# A minibinder against the CheW sheet face and its flanking loops

A valine with its backbone open to hydrogen bonding marked this site on chemotaxis protein CheW from a Bacillota bacterium. The target's strands formed a largely hydrophobic surface around it, bordered by loops. All structures and binding outcomes here were computed, not measured.

Target sequence: MLKQFVVFQLEDELYGIDIHQVMRIEKMLPLTRVPNAPSFVIGVCNLRGSVVPVIDLKKRLALPSRQDENAKIIIVNAGKQVVGMTIDATVDVSSIESDEIEPSPALVTGIDAQFIQGVAKISNRLLIILDMERVLTVDQFNVLENMD

Starting binder, a 70-residue helical miniprotein: SKRERYRRAKAAFDAAALKLLFLQGQRLNALGISDGEEFVRIMKKVNDPELDRAKREAEEARQEYLEALQ

A model of the two together, with the target as the first chain:
Amino acid sequence: MLKQFVVFQLEDELYGIDIHQVMRIEKMLPLTRVPNAPSFVIGVCNLRGSVVPVIDLKKRLALPSRQDENAKIIIVNAGKQVVGMTIDATVDVSSIESDEIEPSPALVTGIDAQFIQGVAKISNRLLIILDMERVLTVDQFNVLENMD
Amino acid sequence: SKRERYRRAKAAFDAAALKLLFLQGQRLNALGISDGEEFVRIMKKVNDPELDRAKREAEEARQEYLEALQ
């Protein structure tokens, strides 16, 4: 079964998000800083008349976060939340057979396995497929805590 | 362990603070606030029982996180 992913870059590594969770990709928008938010929250922006939080995805994943004037914002809908996330560059949309996706968190160093749905190989590079609901934690943490 | 407590405290704060921000966004978007500076200025003035609970949870989680840093 083919699955489609929006492929983008953070630092020198490739990441993927299920295409059905991606709403759009924007150039950087004016951001307003929010006091007392987690450090990975850059601020909020006006997206088509609604205020949407924007996170620094590199900081969320505990990667080195360098300022990039050419960064873009990928807008995702994961569960009940619409969120923007900064990325270094868009690459493409890739189709990957589901049996080529390995659920091995031990293969990915430096990123907490809870954020990873799986990994795959494309064009001799590693693709790290993110679990966006876990990355965007609000409803997923509440569900996990209530599943006692 | 000390590292495990830190991880849990940080995750709990991140979750609670992000939940609060999403709830504030829902309330202010329903009021038609689309300007980010106005959003930030007004967000502390909007309250209801759900927001009050989320604010308390975020502050409690923040305190636990700060203690775990020590």

That valine was CheW V51. In the starting model, the binder's helix 1 ran from target F40 past P53 to V51, a loop met target N46, and helix 2 covered target V34 and V44. Each mutant was compared with the reference, the best design up to that point. Edited positions always belong to the binder.

## Helix 1 and the central surface

The first mutant combined L18->I and I33->V. L18 in helix 1 had grazed target P38, V41, L136 and T137, and I33 in the loop had grazed target V51. In the reference, the pair seemed unfavorable to predicted binding. No reliable pose emerged, and the two edits could not be separated here.

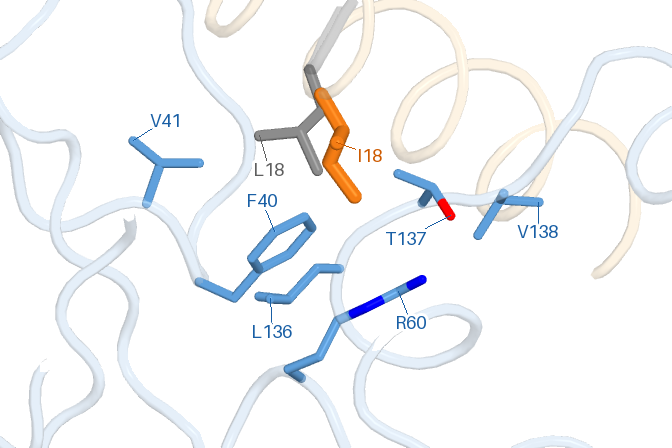
L18->I near target F40, V41 and L136, with the old side chain gray, the new one orange and target residues blue. In every panel, a dashed line is a polar contact in that particular model; the discussion ignores those that don't recur across predictions.

L18->I was then tested alone, at the same light contacts. For predicted binding, it was detrimental. The pose was again uncertain. Isoleucine branches next to the backbone, so it may have fitted this helical position less well than leucine.

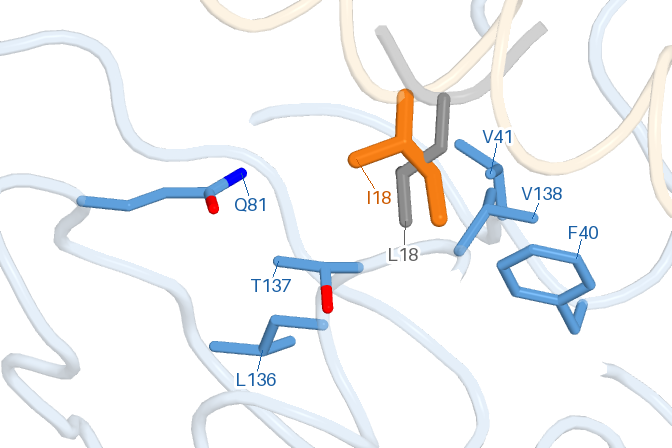
L18->I beside target F40, V41, L136 and T137.

N29->P replaced a helix 1 asparagine that lay against target S50 and V51 and hydrogen-bonded to the V51 backbone. With it, the binder was predicted to bind less tightly. The complex could not be modelled confidently. Proline lacks the side-chain amide and disrupts helices, and either could have mattered.

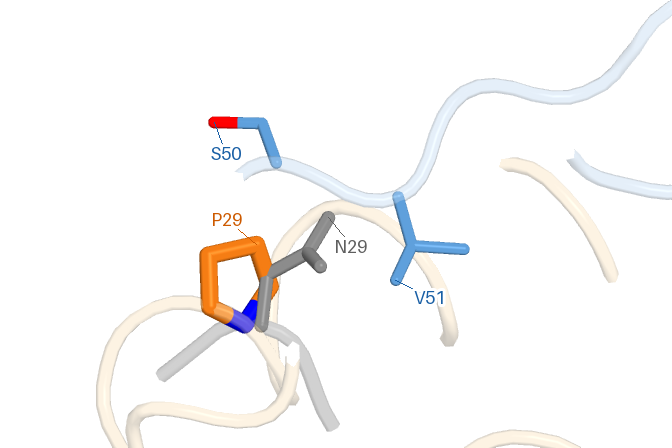
N29->P beside target S50 and V51.

F22->W came with V40->F. F22 in helix 1 had rested on target P53, Q81 and V83, and V40 in helix 2 on target V34 and P35. Together they pushed predicted binding sharply downward. No dependable pose was found. Both added bulk at occupied spots, so crowding at either was plausible.

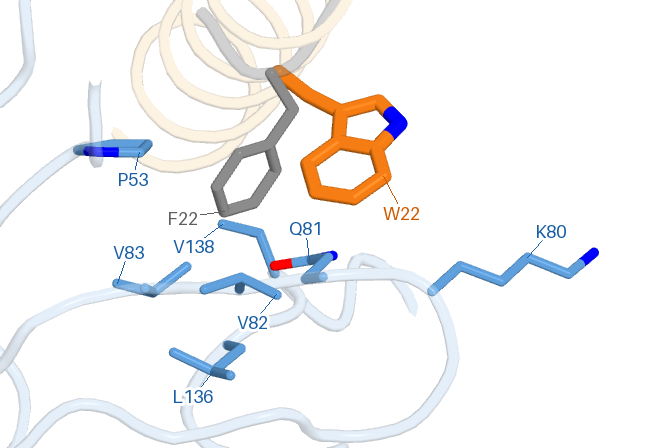
F22->W among target P53, Q81, V83 and L136.

G25->S changed a helix 1 glycine with no steady target contact. Under this edit, predicted affinity went up, and the mutant became the reference. S25 sat against target P53 and hydrogen-bonded to the V51 backbone, while binder E4 came near the like-charged target D148. Serine probably filled a small gap and offered the strand a polar partner.

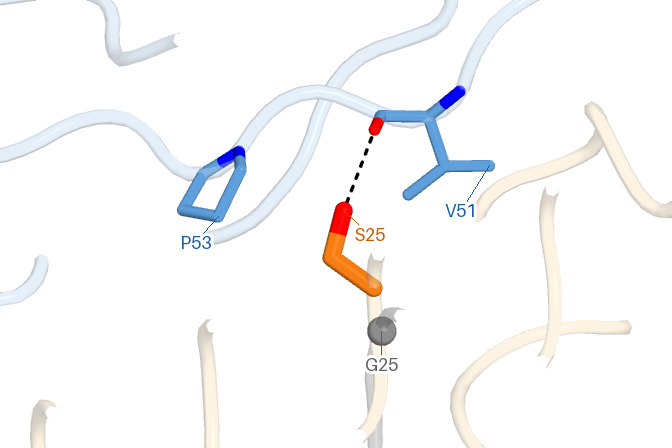
G25->S beside target V51 and P53.

R8->M and L21->F, both in helix 1, replaced residues that lay on target F141 and on target V34, V41 and P53, respectively. Once they were in place, the binder was predicted to bind far more loosely. M8 had no lasting contact, and F21 kept the leucine's partners and added target V44. The S25 hydrogen bond, the contact of N29 with target S50 and the close approach of E4 to target D148 disappeared. The ring may have propped the helix off the strand, though neither edit was tested alone.

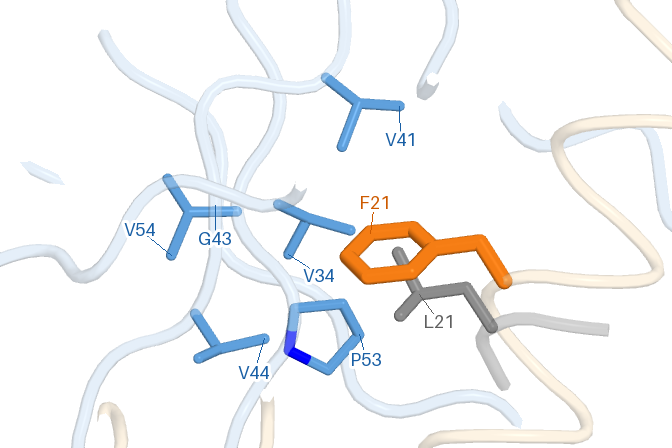
L21->F among target V34, V41, V44 and P53.

R8->K shortened the positive side chain resting on target F141. It seemed inconsequential for predicted binding and was not kept. K8 only brushed F141, and E4 left the vicinity of target D148. This outer contact apparently did not require arginine.

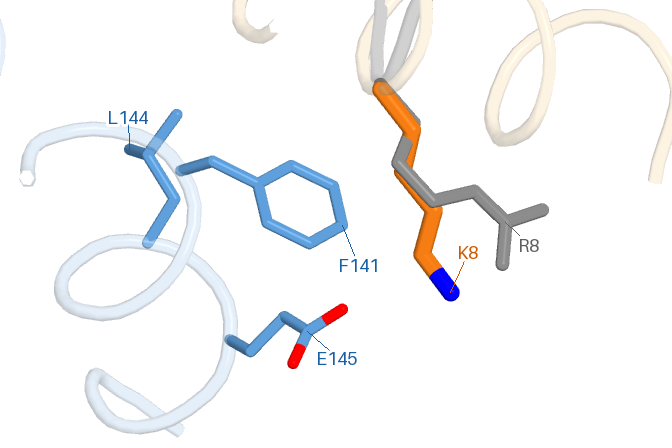
R8->K near target F141, L144 and E145.

A11->Q lengthened a helix 1 residue that had touched target Q140. For predicted binding, it was beneficial, and it entered the reference. Q11 itself merely skimmed target Q114. However, binder D14 formed a salt bridge with target R60, A15 met target T137, and F22 reached target V138, although the S25 hydrogen bond was lost. A small resettling of the helix may have produced the gain.

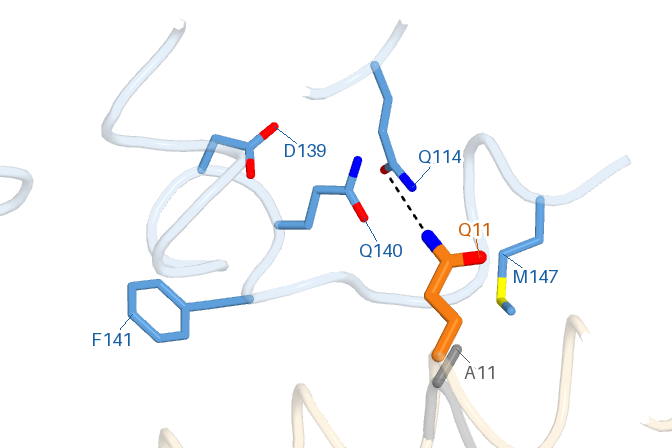
A11->Q near target Q114, Q140 and F141.

## The rim and the core beside P53

E37->D in helix 2 was paired with R62->E in helix 3. The old residues had lightly touched target T32 and N36, respectively. With both edits, the binder was predicted to bind less tightly. D37 hydrogen-bonded to T32 and binder S34 met target S50, while E62 had no steady partner. The charge reversal may have outweighed the new bond, but it was not isolated.

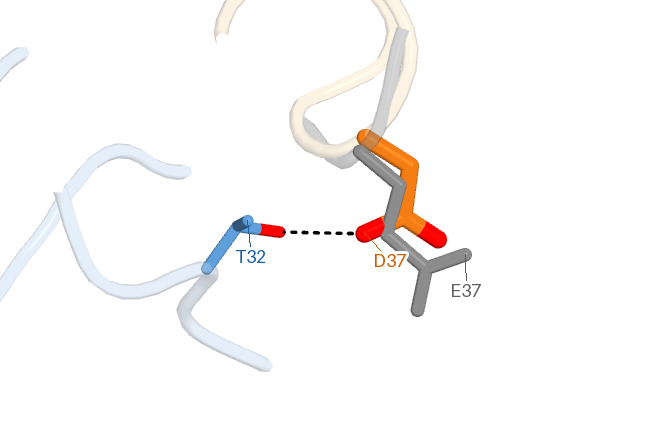
E37->D beside target T32.

A17->V and F22->A changed helix 1 where it covered target P38 and target P53, Q81, V83 and V138, respectively. The pair drove predicted binding steeply downward. There was no trustworthy pose. Removing the ring probably left a hydrophobic hollow, and valine may also have crowded P38.

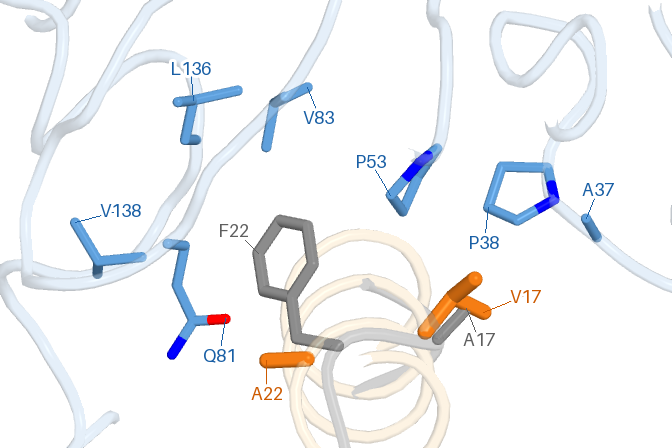
F22->A and A17->V laid onto the earlier design's pose, near target P38, P53, Q81 and V83.

S25->P came with R62->L. S25 had lain against target P53, and R62 had grazed target N36. Under these edits, predicted affinity fell greatly. The binder could not be placed with confidence. A proline within helix 1 was the likelier cause, though R62->L could have contributed.

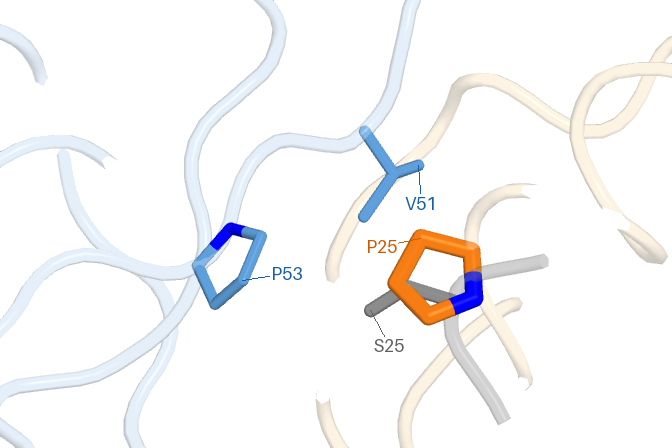
S25->P beside target V51 and P53.

## The binder loop and the flanking hydrophobic contacts

S34->K enlarged a loop residue that touched target G49 and hydrogen-bonded through its backbone to target N46. Once lysine was there, the binder was predicted to bind much more loosely. Both contacts persisted, and S25 even regained its bond to target V51. The contacts did not explain the result.

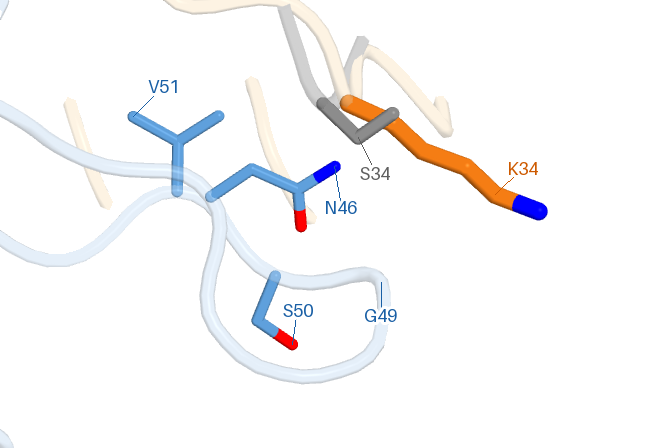
S34->K beside target N46, G49 and S50.

L18->H replaced the leucine that now rested on target F40 and L136. It seemed strongly unfavorable to predicted binding. No convincing pose resulted. Taken with L18->I, this suggested that the spot needed leucine's shape as well as its nonpolar character.

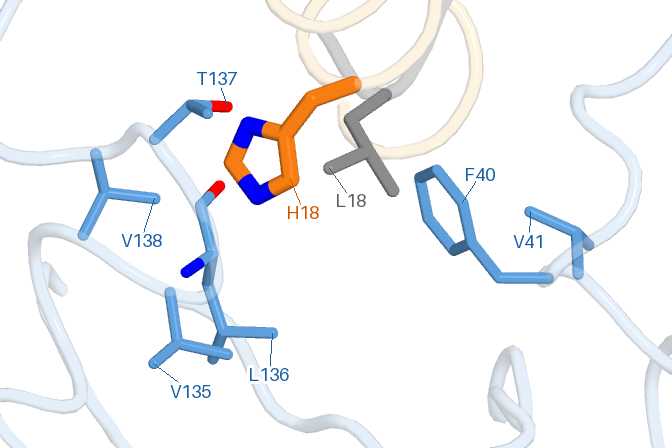
L18->H laid onto the earlier design's pose, near target F40, V41 and L136.

F39->L removed a helix 2 ring that covered target V44 and V51. For predicted binding, it was highly detrimental. L39 scarcely reached V44, and binder L21 and M43 both lost target V34, although L28 picked up target V51. Leucine was probably too small to span the two valines and hold its neighbors in place.

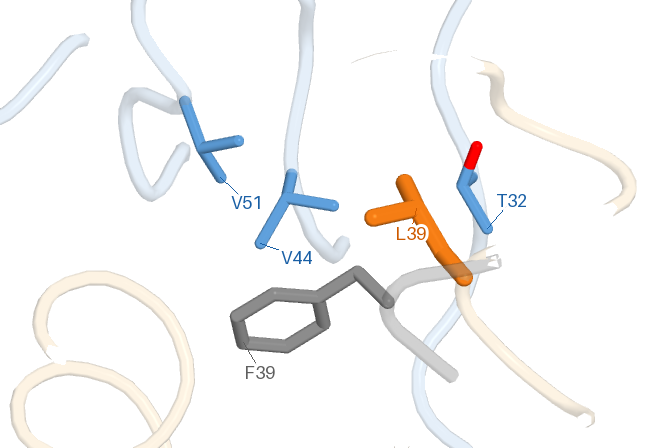
F39->L near target T32, V44 and V51.

R8->K returned alongside G36->L. R8 by now had no steady contact, and G36 in helix 2 lay just within reach of target T32 and V44. With the pair, the binder was predicted to bind less tightly. K8 stayed clear of the target, while L36 pressed against T32 and V44. Binder L21 and M43 lost target V34, and N29 lost target S50. Since R8->K had been neutral in an earlier reference, the leucine probably acted as a wedge.

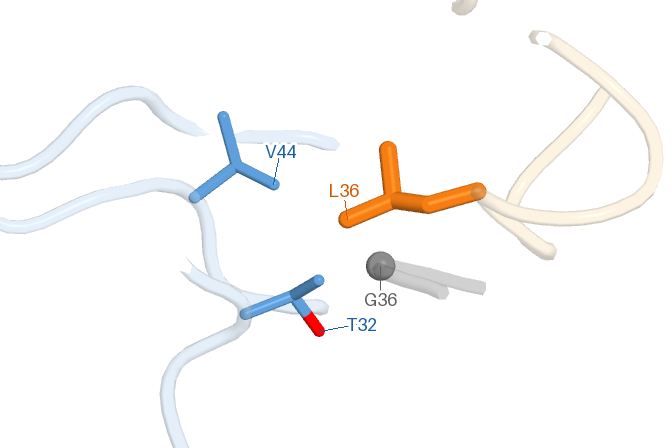
G36->L beside target T32 and V44.

## Contacts with the target's loops and strand edge

A15->E and A17->G changed helix 1 alanines that touched target T137 and P38, respectively. Together they pushed predicted binding upward, and both joined the reference. E15 kept T137, whereas G17 only brushed P38. Binder F13 gained target A37, and R62 settled against target N36. Glycine may have let that target loop come closer, but neither edit could be credited alone.

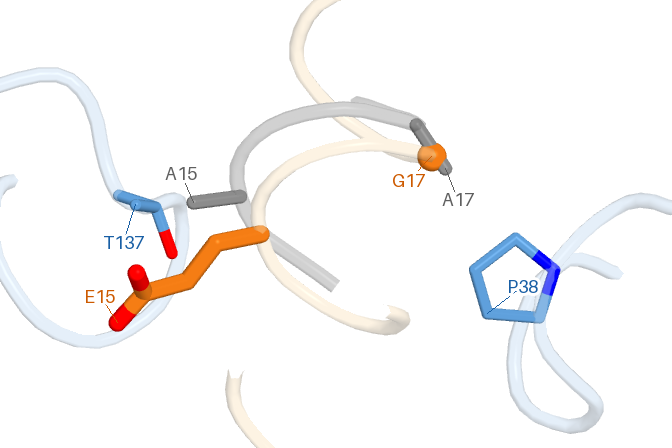
A15->E and A17->G beside target T137 and P38.

S34->L again altered the loop serine next to target N46 and G49. Under this edit, predicted affinity dropped sharply. L34 touched G49 but lacked the N46 bond, and binder L21 lost target V34. Because lysine had also fared poorly with that bond intact, the shared problem was more likely bulk or the loss of serine's influence on the loop's shape.

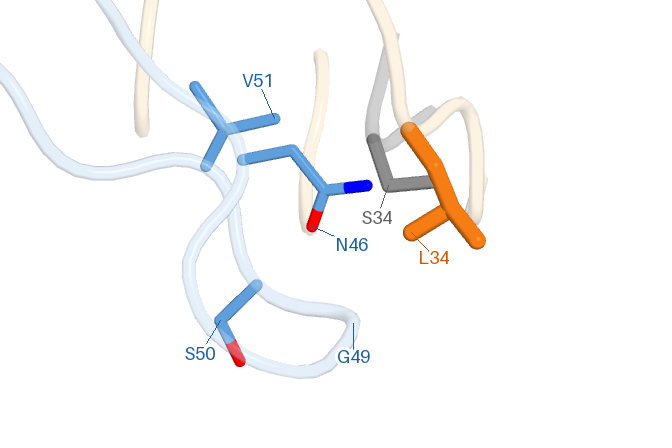
S34->L beside target N46, G49 and S50.

V40->G removed the helix 2 side chain resting on target P35. Once it was gone, the binder was predicted to bind far more loosely. G40 made no lasting contact and the pose shifted. Binder L28 gained target V51, but E15, L21 and F22 lost target T137, V34 and V138, respectively. Valine had probably braced the docking angle, and glycine may also have weakened the helix.

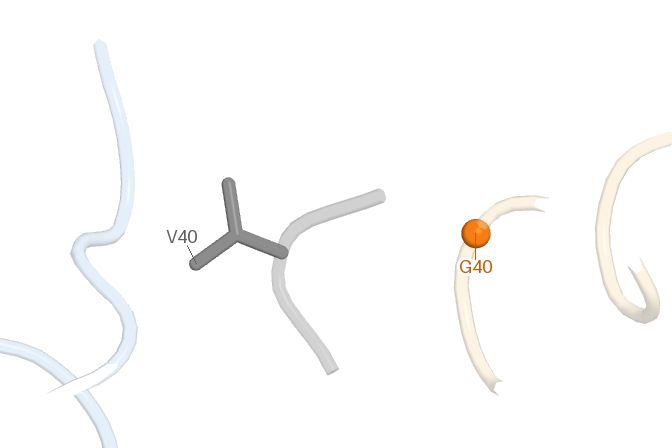
V40->G, with the old binder laid onto the new pose and no target residue close enough to draw.

I33->L changed a loop residue that only grazed target V51. In the reference, it seemed very unfavorable to predicted binding. L33 grazed V51 too, and binder L28 gained contact with it. These contacts offered no explanation, though isoleucine may have supported the loop from within.

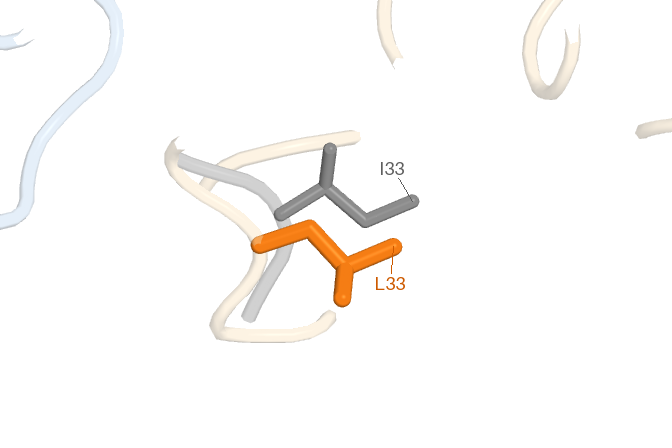
I33->L, with no target residue close enough to draw.

## The resulting design

The best design carried A11->Q, A15->E, A17->G and G25->S. It was predicted to bind far better than the starting binder, with a confidently modelled interface.

Final sequence: SKRERYRRAKQAFDEAGLKLLFLQSQRLNALGISDGEEFVRIMKKVNDPELDRAKREAEEARQEYLEALQ

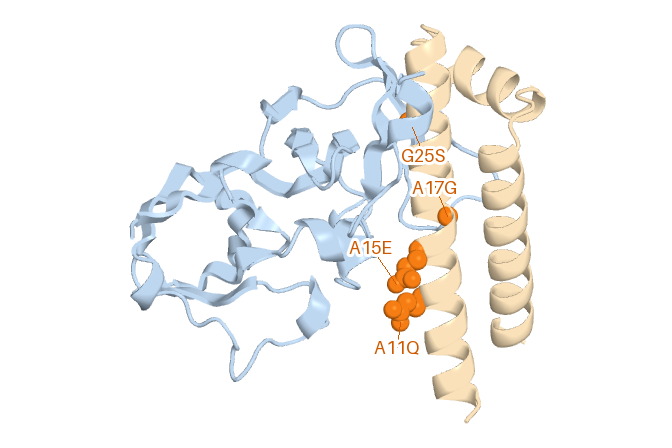
The final complex, with the target pale blue, the binder pale orange and side chains that differ from the start as orange spheres.

## What CheW wants from a binder

The predictions favored a closely fitted hydrophobic core. On the binder, this meant leucine at 18 against target F40 and L136, phenylalanine at 39 across target V44 and V51, and valine at 40 on target P35. L21 and F22 around target P53 also appeared worth keeping, although they were only edited in pairs.

Along the target's strand edge, the models favored compact polar residues: binder S25 by P53, N29 bonded to the V51 backbone, and S34 by N46 and G49, with I33 retained next to it. At the rim, they favored Q11 and the E15 and G17 pair, while binder D14 and R62 gave polar partners to target R60 and N36.

The predictions argued against prolines in helix 1, long side chains at binder position 34, shrinking the core residues and, less certainly, added bulk at 21 or 36. An extra contact at the edited residue was a poor guide when neighboring contacts were lost.